# Side-chain swaps in a minibinder against a YdhG-like protein

The target is a bacterial YdhG-like domain-containing protein, possibly just one domain of it.

Target sequence: MVVINTFSDFLAKIDNVNHRERTEAILDWILKTFPNLKPEIKWNQPMFTDHGTYIIGFSTAKKHLAVAPEEVTIAKFSDQIKNSGYSHTKGLFRIGWEQEVDYKLLEEIIKFNIEDKLDTTTFWR

Starting binder sequence: MKLLKKYELEIEHKGIKYKVLASEYEFDEKSRSLEIKILDEEKAPDEPVGQIVLYLKDGEWKEAPMQAEGLSEEDIEYLAKEAIKIINSLQ

The predicted pose of the binder on its target:
């Protein structure tokens, strides 16, 4: 219920049904797996925070879902991101709409950010 | 989240003039974000052809989520970099 209301306007703007359903499934999985994360929308983009600090955020593009866990985390997980078949920049990685979602990778990234940012008092790391 | 400044810029890339709207936000004493929206002249401000959000770390704008609707990510990155140069020159 909360996930649907928080992200509903964002999801409604995704025209491709398969892209919308995949995006919704990922966001819902995060909330179920990490129920203490707070779902938020900022700049029309879905994200999750913990005690006021940014944990992970998402955006859509024509060919992929972009996942942004902050630069430190991309650097730490760069080999694992590549092994899952995903390209990345310094600040985000890309799950192509035709690629499988590596939920184990997502889980490890989110776990890392929650633990690494336990004492973080600012929105950005 | 507090809006600090807005910029309305015009930037040319590959012979096309884009309207670029930049908004700087403050979350706390140390956290800044820059939202850059790229508009086709035929589109409303709420329907950008590209968007990128950046956060300020150690004097550099670092990439957060990017939303590409009608532009390539390379074009969005170029326009964002040029917008940042212009914004910095206004300081």
């Amino acid at each position: 219920m909360v996930v649907i209301n928080t992200f509903s306007d964002f999801l409604a703007k995704i025209d491709n049904v398969n892209h919308r359903e995949r995006t919704e499934a990922i966001l819902d999985w995060i909330l179920k797996t990490f129920p203490n994360l707070k779902p938020e929308i900022k700049w029309n983009q879905p994200m999750f925070t913990d005690h006021g600090t940014y944990i992970i955020g998402f955006s859509t593009a024509k060919k992929h879902l972009a996942v942004a866990p902050e630069e430190v985390t991309i650097a730490k997980f760069s080999d694992q991101i590549k092994n899952s078949g995903y390209s990345h920049t310094k600040g985000l990685f890309r799950i192509g709409w035709e690629q499988e979602v590596d939920y184990k990778l997502l889980e490890e990234i989110i776990k890392f950010n929650i633990e690494d940012k336990l004492d973080t008092t600012t929105f950005w790391r | 989240m507090k809006l600090l400044k807005k910029y309305e810029l015009e930037i040319e890339h590959k012979g096309i003039k884009y309207k670029v709207l930049a908004s700087e936000y403050e979350f706390d004493e140390k956290s800044r974000s820059l939202e850059i929206k790229i508009l086709d002249e035929e589109k409303a401000p709420d329907e950008p052809v590209g968007q990128i959000v950046l956060y300020l770390k150690d004097g550099e704008w670092k990439e957060a989520p990017m939303q590409a609707e009608g532009l390539s990510e390379e074009d969005i990155e170029y326009l964002a970099k040029e917008a940042i140069k212009i914004i910095n020159s206004l300081q």

All structures and changes in binding described here are computer predictions, with no laboratory measurement behind them.

## 1. Tyr55 to Met

Swapping Tyr55 to Met in the binder's fourth strand lowers predicted affinity. The tyrosine lies against target Glu70 and Trp124 and hydrogen-bonds to the backbone of target Glu71. Methionine, with no ring or hydroxyl, keeps only Trp124. The pose also shifts, and binder Asp28 and Lys30 come away from target Thr122.

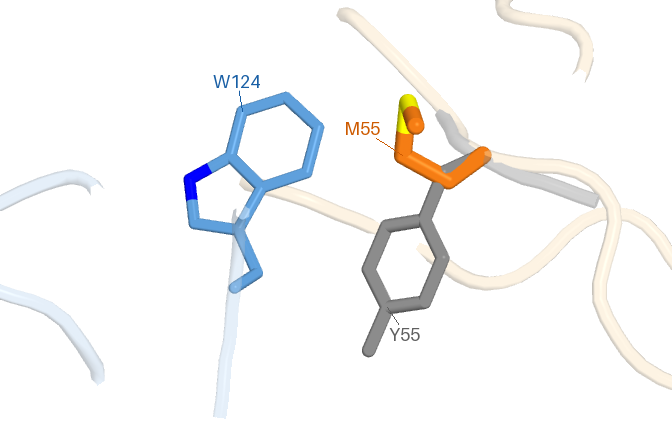
Tyr55 to Met near target Trp124, with the old binder laid onto the new pose, the old side chain in gray, the new one in orange and the target residue in blue. Dashes in these pictures mark polar contacts in a single prediction; the text goes by what most predictions agree on, which may be fewer bonds.

## 2. Asp28 to Glu

With Asp28 to Glu in the second strand, the mutant scores about level with the parent, which stays. The aspartate touches target Thr122 and hydrogen-bonds to the backbone of target Phe123. The longer glutamate holds neither contact, but binder Glu29 takes over both, which may explain the tolerance.

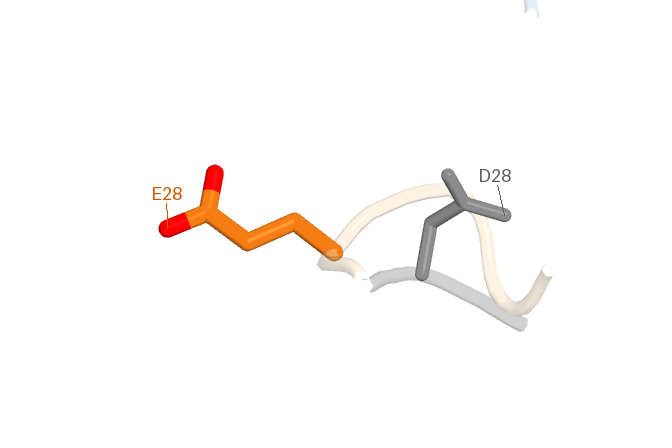
Asp28 to Glu, with the old binder laid onto the new pose and no target residue near enough to draw.

## 3. Phe27 to Val

Phe27 to Val, also in the second strand, leaves predicted affinity essentially unchanged, and the swap is not kept. Phenylalanine rests on target Lys42, Trp43 and Phe123. Valine gives up Lys42 but still meets both aromatics, so a smaller hydrophobic group seems sufficient.

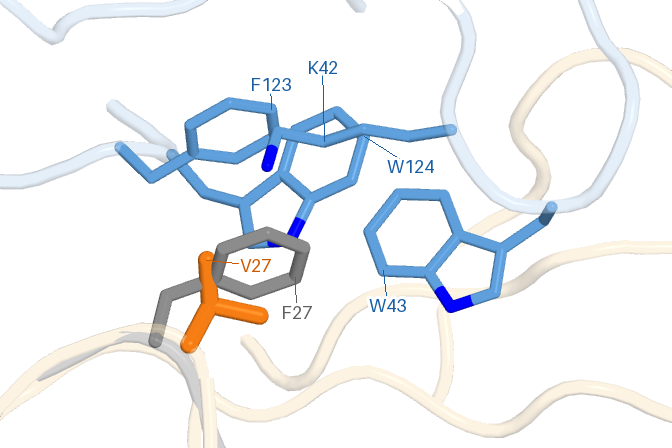
Phe27 to Val beside target Lys42, Trp43, Phe123 and Trp124.

## 4. Tyr55 to Leu

The Tyr55 to Leu mutant scores below the parent. Like methionine, leucine retains target Trp124 while losing target Glu70 and the hydrogen bond to the Glu71 backbone. The salt bridge from binder Lys62 to target Glu71 also goes, as does the bond from binder Ser33 to Trp124. Both swaps suggest that hydrophobicity is not enough here, and that tyrosine's reach and hydroxyl matter.

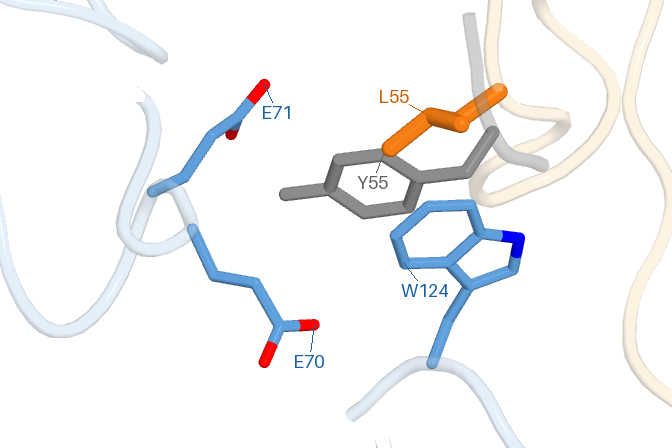
Tyr55 to Leu with target Glu70, Glu71 and Trp124.

## 5. Gln51 to Arg

Changing Gln51 to Arg in the fourth strand is expected neither to help nor to hurt, so glutamine remains. Its hydrogen bond to the backbone of target Trp43 gives way to arginine lying against that same residue, apparently an even trade.

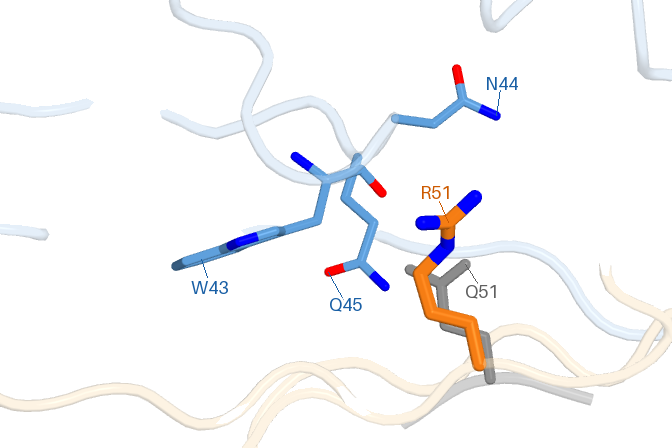
Gln51 to Arg next to target Trp43, Asn44 and Gln45.

## 6. Val53 to Gly

Predicted affinity falls with Val53 to Gly. From the fourth strand, valine presses on target Trp43, whereas glycine hardly reaches it, and binder Met1 loses that tryptophan too. The likely cost is lost nonpolar cover for the ring, though glycine may also loosen the strand.

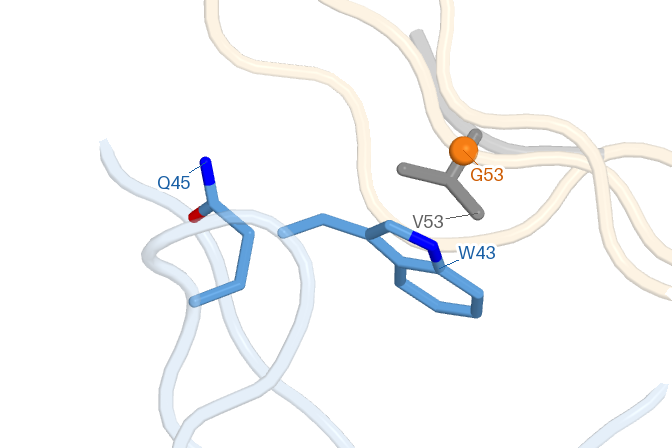
Val53 to Gly facing target Trp43 and Gln45.

## 7. Gln67 to Asn

Gln67 to Asn, in the fifth strand, scores much like the parent and is set aside. Either amide only grazes the target around Asn44, Gln45, Ser59 and Thr60, so shortening it probably sacrifices little. Binder Pro65 gains a backbone hydrogen bond to target Gln45 and contact with target Phe58, without a clear predicted benefit.

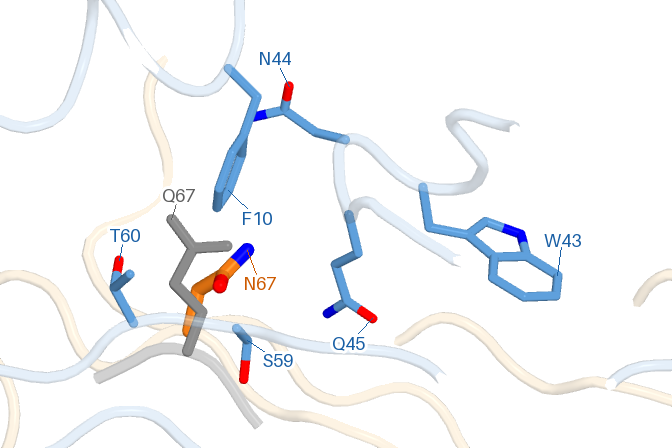
Gln67 to Asn among target Phe10, Trp43, Asn44, Gln45, Ser59 and Thr60.

## 8. Met1 to Leu

At the binder's N-terminus, Met1 to Leu is expected to hurt. Methionine lies on target Trp43, while leucine finds no stable contact. Both are hydrophobic, so methionine's longer, unbranched chain may be what reaches the ring.

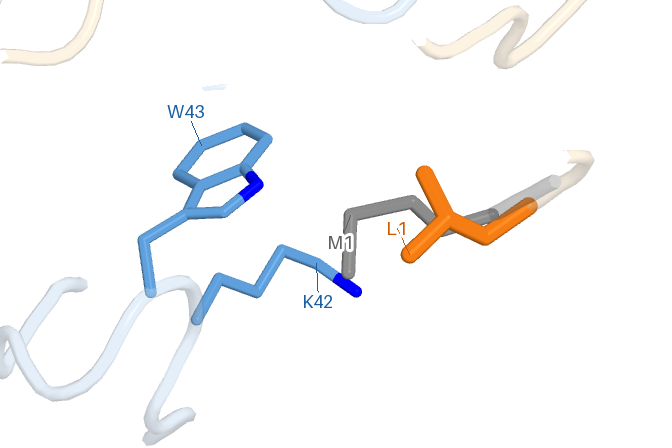
Binder Met1 to Leu near target Lys42 and Trp43.

## 9. Lys57 to Asp

Lys57 to Asp makes no real difference to predicted affinity, and the parent stands. The fourth-strand lysine runs along target Arg125 and hydrogen-bonds to its backbone. Aspartate only brushes that arginine and forms no salt bridge despite the opposite charge. This contact at the target's C-terminus appears dispensable.

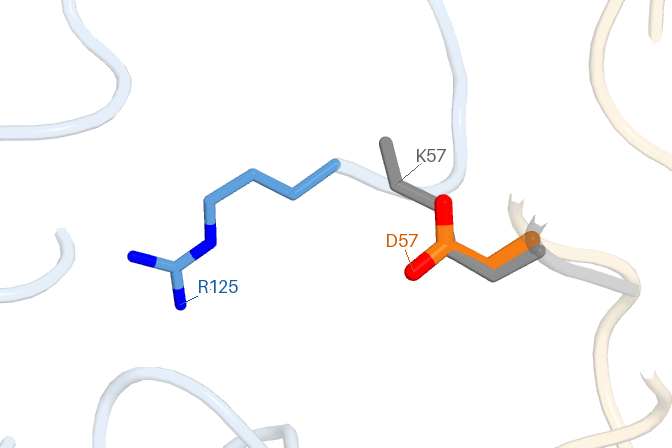
Lys57 to Asp beside target Arg125.

## 10. Ala64 to Gly

Predicted affinity rises with Ala64 to Gly, and this mutant becomes the parent. The fifth-strand alanine only skims target Ala68, Leu92 and Trp124, and glycine has no lasting contact, so local packing does not explain the gain. Neighboring binder Glu63 picks up hydrogen bonds with target Glu71 and Gly91, while binder Ser31, Ser33 and Lys57 give up some contacts. Glycine's backbone freedom may let the strand settle differently.

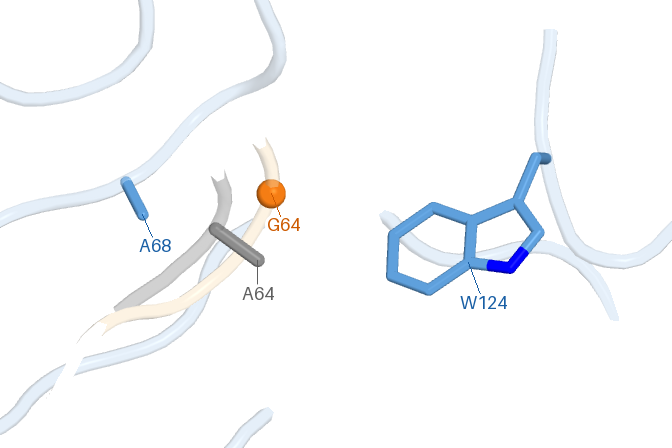
Ala64 to Gly with target Ala68 and Trp124.

## 11. Pro65 to Leu

Pro65 to Leu, next along the strand, scores far above the parent and is carried forward with Gly64. In the parent, proline touches target Tyr54 and Trp124. Leucine instead fits against target Trp43, Gln45, Gly57, Phe58 and Ala68. It plausibly fills a largely nonpolar hollow left open by the small target glycine and alanine, and removing proline also frees the backbone. Binder Ser31 and Ser33 regain contacts with target Trp124 and Trp43, respectively, while binder Glu63 loses its recent bonds.

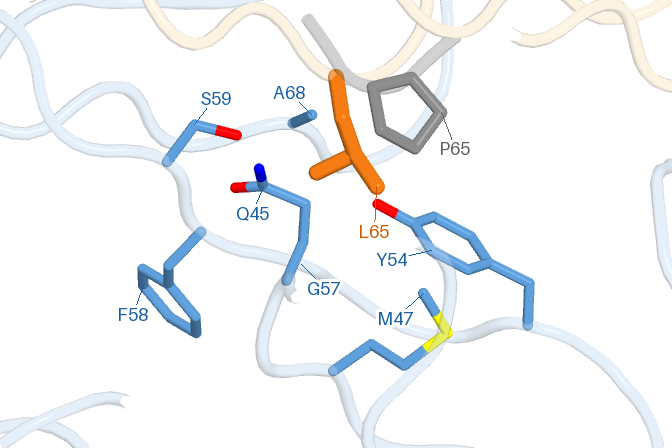
Pro65 to Leu amid target Gln45, Met47, Tyr54, Gly57, Phe58, Ser59 and Ala68.

## 12. Met1 to Gln

The binder's Met1 to Gln swap is inferior to the parent by the score. Glutamine is unbranched but polar, and makes only glancing contact with target Trp43, where methionine sits firmly. Binder Ser31 also loses its backbone hydrogen bonds to target Phe123 and Trp124. Taken with leucine, this suggests a need for both reach and nonpolar character.

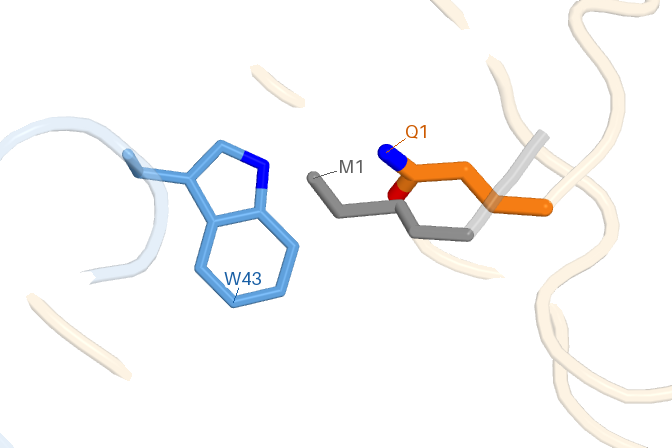
Binder Met1 to Gln beside target Trp43.

## 13. Glu69 to Ile

With Glu69 to Ile, in the loop after the fifth strand, predicted affinity falls sharply. Glutamate hydrogen-bonds to target Thr60 and lies against Thr60 and Ala61. Isoleucine has no polar side-chain group and keeps no steady hold there. Binder Leu65 also slips off target Phe58, so the loop may help seat the whole strand.

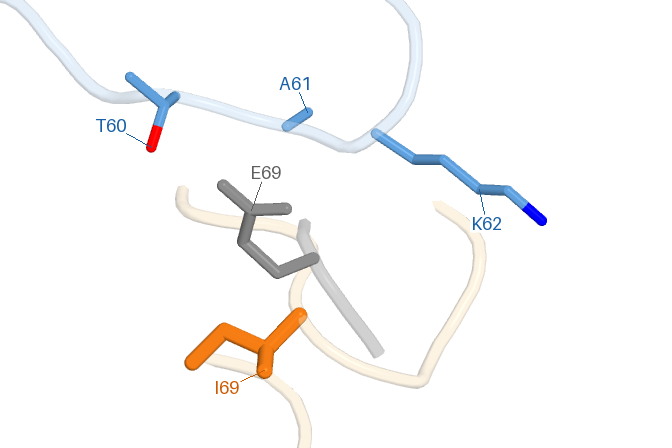
Glu69 to Ile near target Thr60, Ala61 and Lys62.

## 14. Ala68 to Leu

Swapping binder Ala68 to Leu is expected to hurt badly. At the end of the fifth strand, alanine nestles against target Ala61 while its backbone hydrogen-bonds to the backbones of target Thr60 and Lys62. Leucine loses all of this and touches target His64 instead, and the salt bridge from binder Lys62 to target Glu71 breaks. The extra bulk probably keeps the two backbones apart.

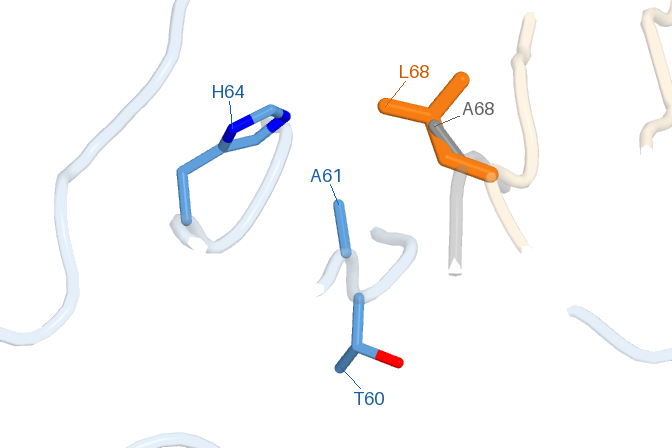
Binder Ala68 to Leu with target Thr60, Ala61 and His64.

## 15. Phe27 to Ala and Glu63 to Asp

Together, Phe27 to Ala and Glu63 to Asp score far below the parent. Alanine keeps target Phe123 but loses target Lys42 and Trp43, the latter a contact that valine preserved. In the fifth strand, Glu63 hydrogen-bonds to target Thr89 and rests on Thr89 and Leu92, while the shorter aspartate merely grazes target Glu71 and Gly91. Lost reach is plausible at both sites, but their separate shares are unknown.

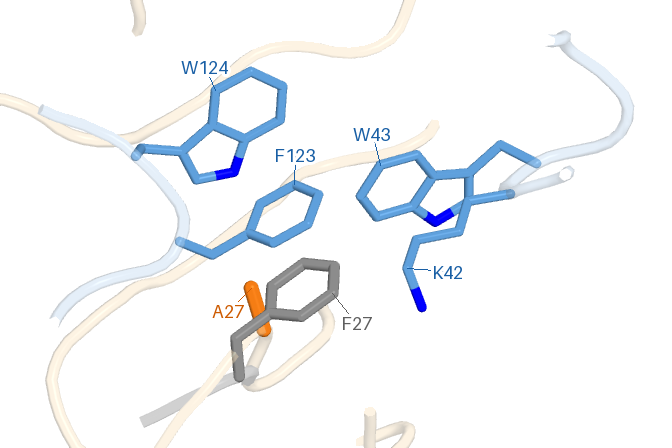
Phe27 to Ala, one of the paired swaps, beside target Lys42, Trp43, Phe123 and Trp124.

## 16. Phe27 to Val and Lys62 to Arg

Combining Phe27 to Val with binder Lys62 to Arg raises predicted affinity, and both swaps enter the parent. Valine again holds target Trp43 and Phe123 without target Lys42. In the fifth strand, arginine preserves lysine's packing and salt bridge with target Glu71. No new contact explains the gain, and binder Leu65 even loses target Trp43. Valine alone was neutral, which hints at a role for arginine's broader charged group, but that was on an earlier parent, so neither swap can take the credit.

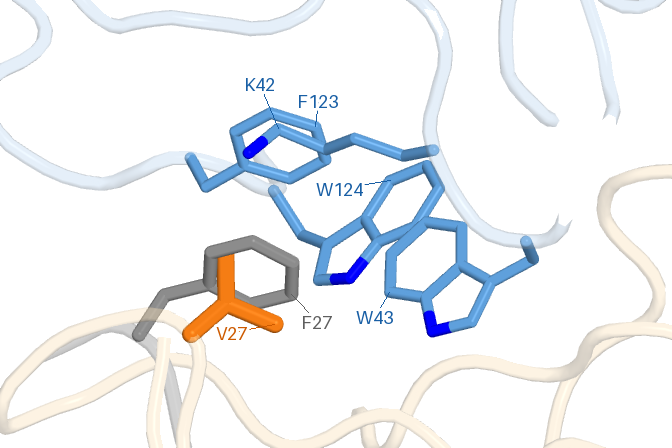
Phe27 to Val, one of the paired swaps, with target Lys42, Trp43, Phe123 and Trp124.

## 17. Glu63 to Thr and Ala68 to His

The mutant carrying Glu63 to Thr and binder Ala68 to His is far inferior by the score. Threonine, like aspartate, loses target Thr89 and Leu92. Histidine still touches target Ala61 but, like leucine, forfeits the backbone bonds to target Thr60 and Lys62. Binder Leu65 also leaves target Phe58 and Ala68. Too little length at 63, too much bulk at 68, or both could be responsible.

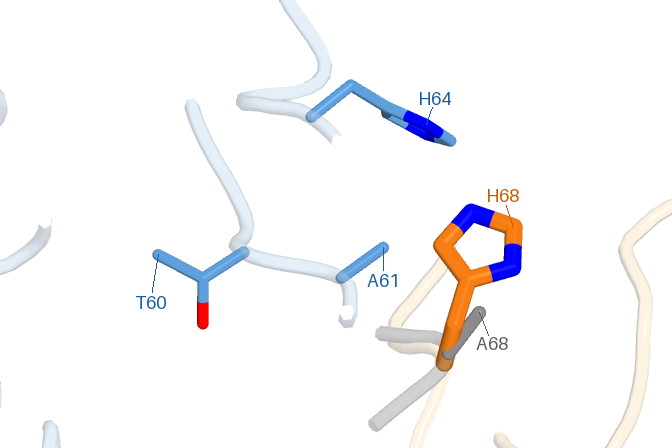
Binder Ala68 to His, one of the paired swaps, near target Thr60, Ala61 and His64.

## 18. Leu65 to Glu

Leu65 to Glu brings a large fall in predicted affinity. Glutamate still meets target Gln45 and Gly57 and adds a hydrogen bond to the backbone of target Phe58, but loses leucine's packing on target Phe58 and Ala68. Binder Glu63 also parts from target Thr89 and Leu92. The new bond probably cannot repay the cost of placing a charge in this hollow.

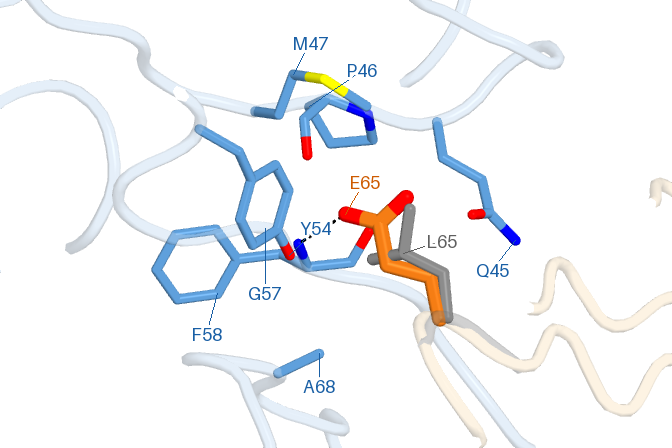
Leu65 to Glu among target Gln45, Pro46, Met47, Tyr54, Gly57, Phe58 and Ala68.

## The final design and what the predictions favor

The best design is mutant 16, which carries Phe27 to Val, Lys62 to Arg, Ala64 to Gly and Pro65 to Leu. It scores far above the starting binder, and its interface is predicted with confidence.

Final binder sequence: MKLLKKYELEIEHKGIKYKVLASEYEVDEKSRSLEIKILDEEKAPDEPVGQIVLYLKDGEWREGLMQAEGLSEEDIEYLAKEAIKIINSLQ

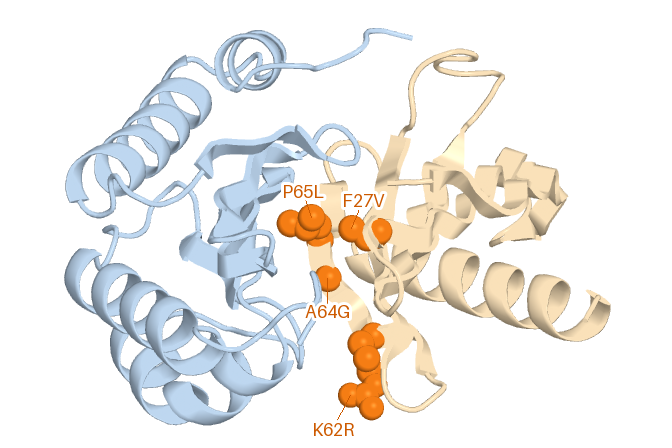
The whole final complex, with the target in pale blue, the binder in pale orange and the side chains that differ from the start as orange spheres.

The predictions favor a binder strand lying close along the target's Gly57 to Lys62 stretch. Binder position 65 prefers leucine against target Gln45, Gly57, Phe58 and Ala68, with glycine before it at 64. Position 68 suits a small alanine that permits backbone pairing, and 69 a glutamate that bonds to target Thr60.

Around target Trp43, the predictions favor nonpolar cover from binder Met1, Val53 and position 27, where valine suffices. Tyr55 links target Trp124 and Glu71, and a positive side chain at binder position 62 pairs with Glu71. Glu63 seems worth keeping for its reach to target Thr89 and Leu92, although it was only changed in paired swaps. Binder positions 28, 51, 57 and 67 tolerate the swaps tried.

The changes predicted to weaken binding, and so to avoid, are proline or glutamate at binder position 65, bulk at 68, isoleucine at 69, aliphatic replacements for Tyr55, and swaps that pull side chains away from target Trp43 at positions 1 and 53.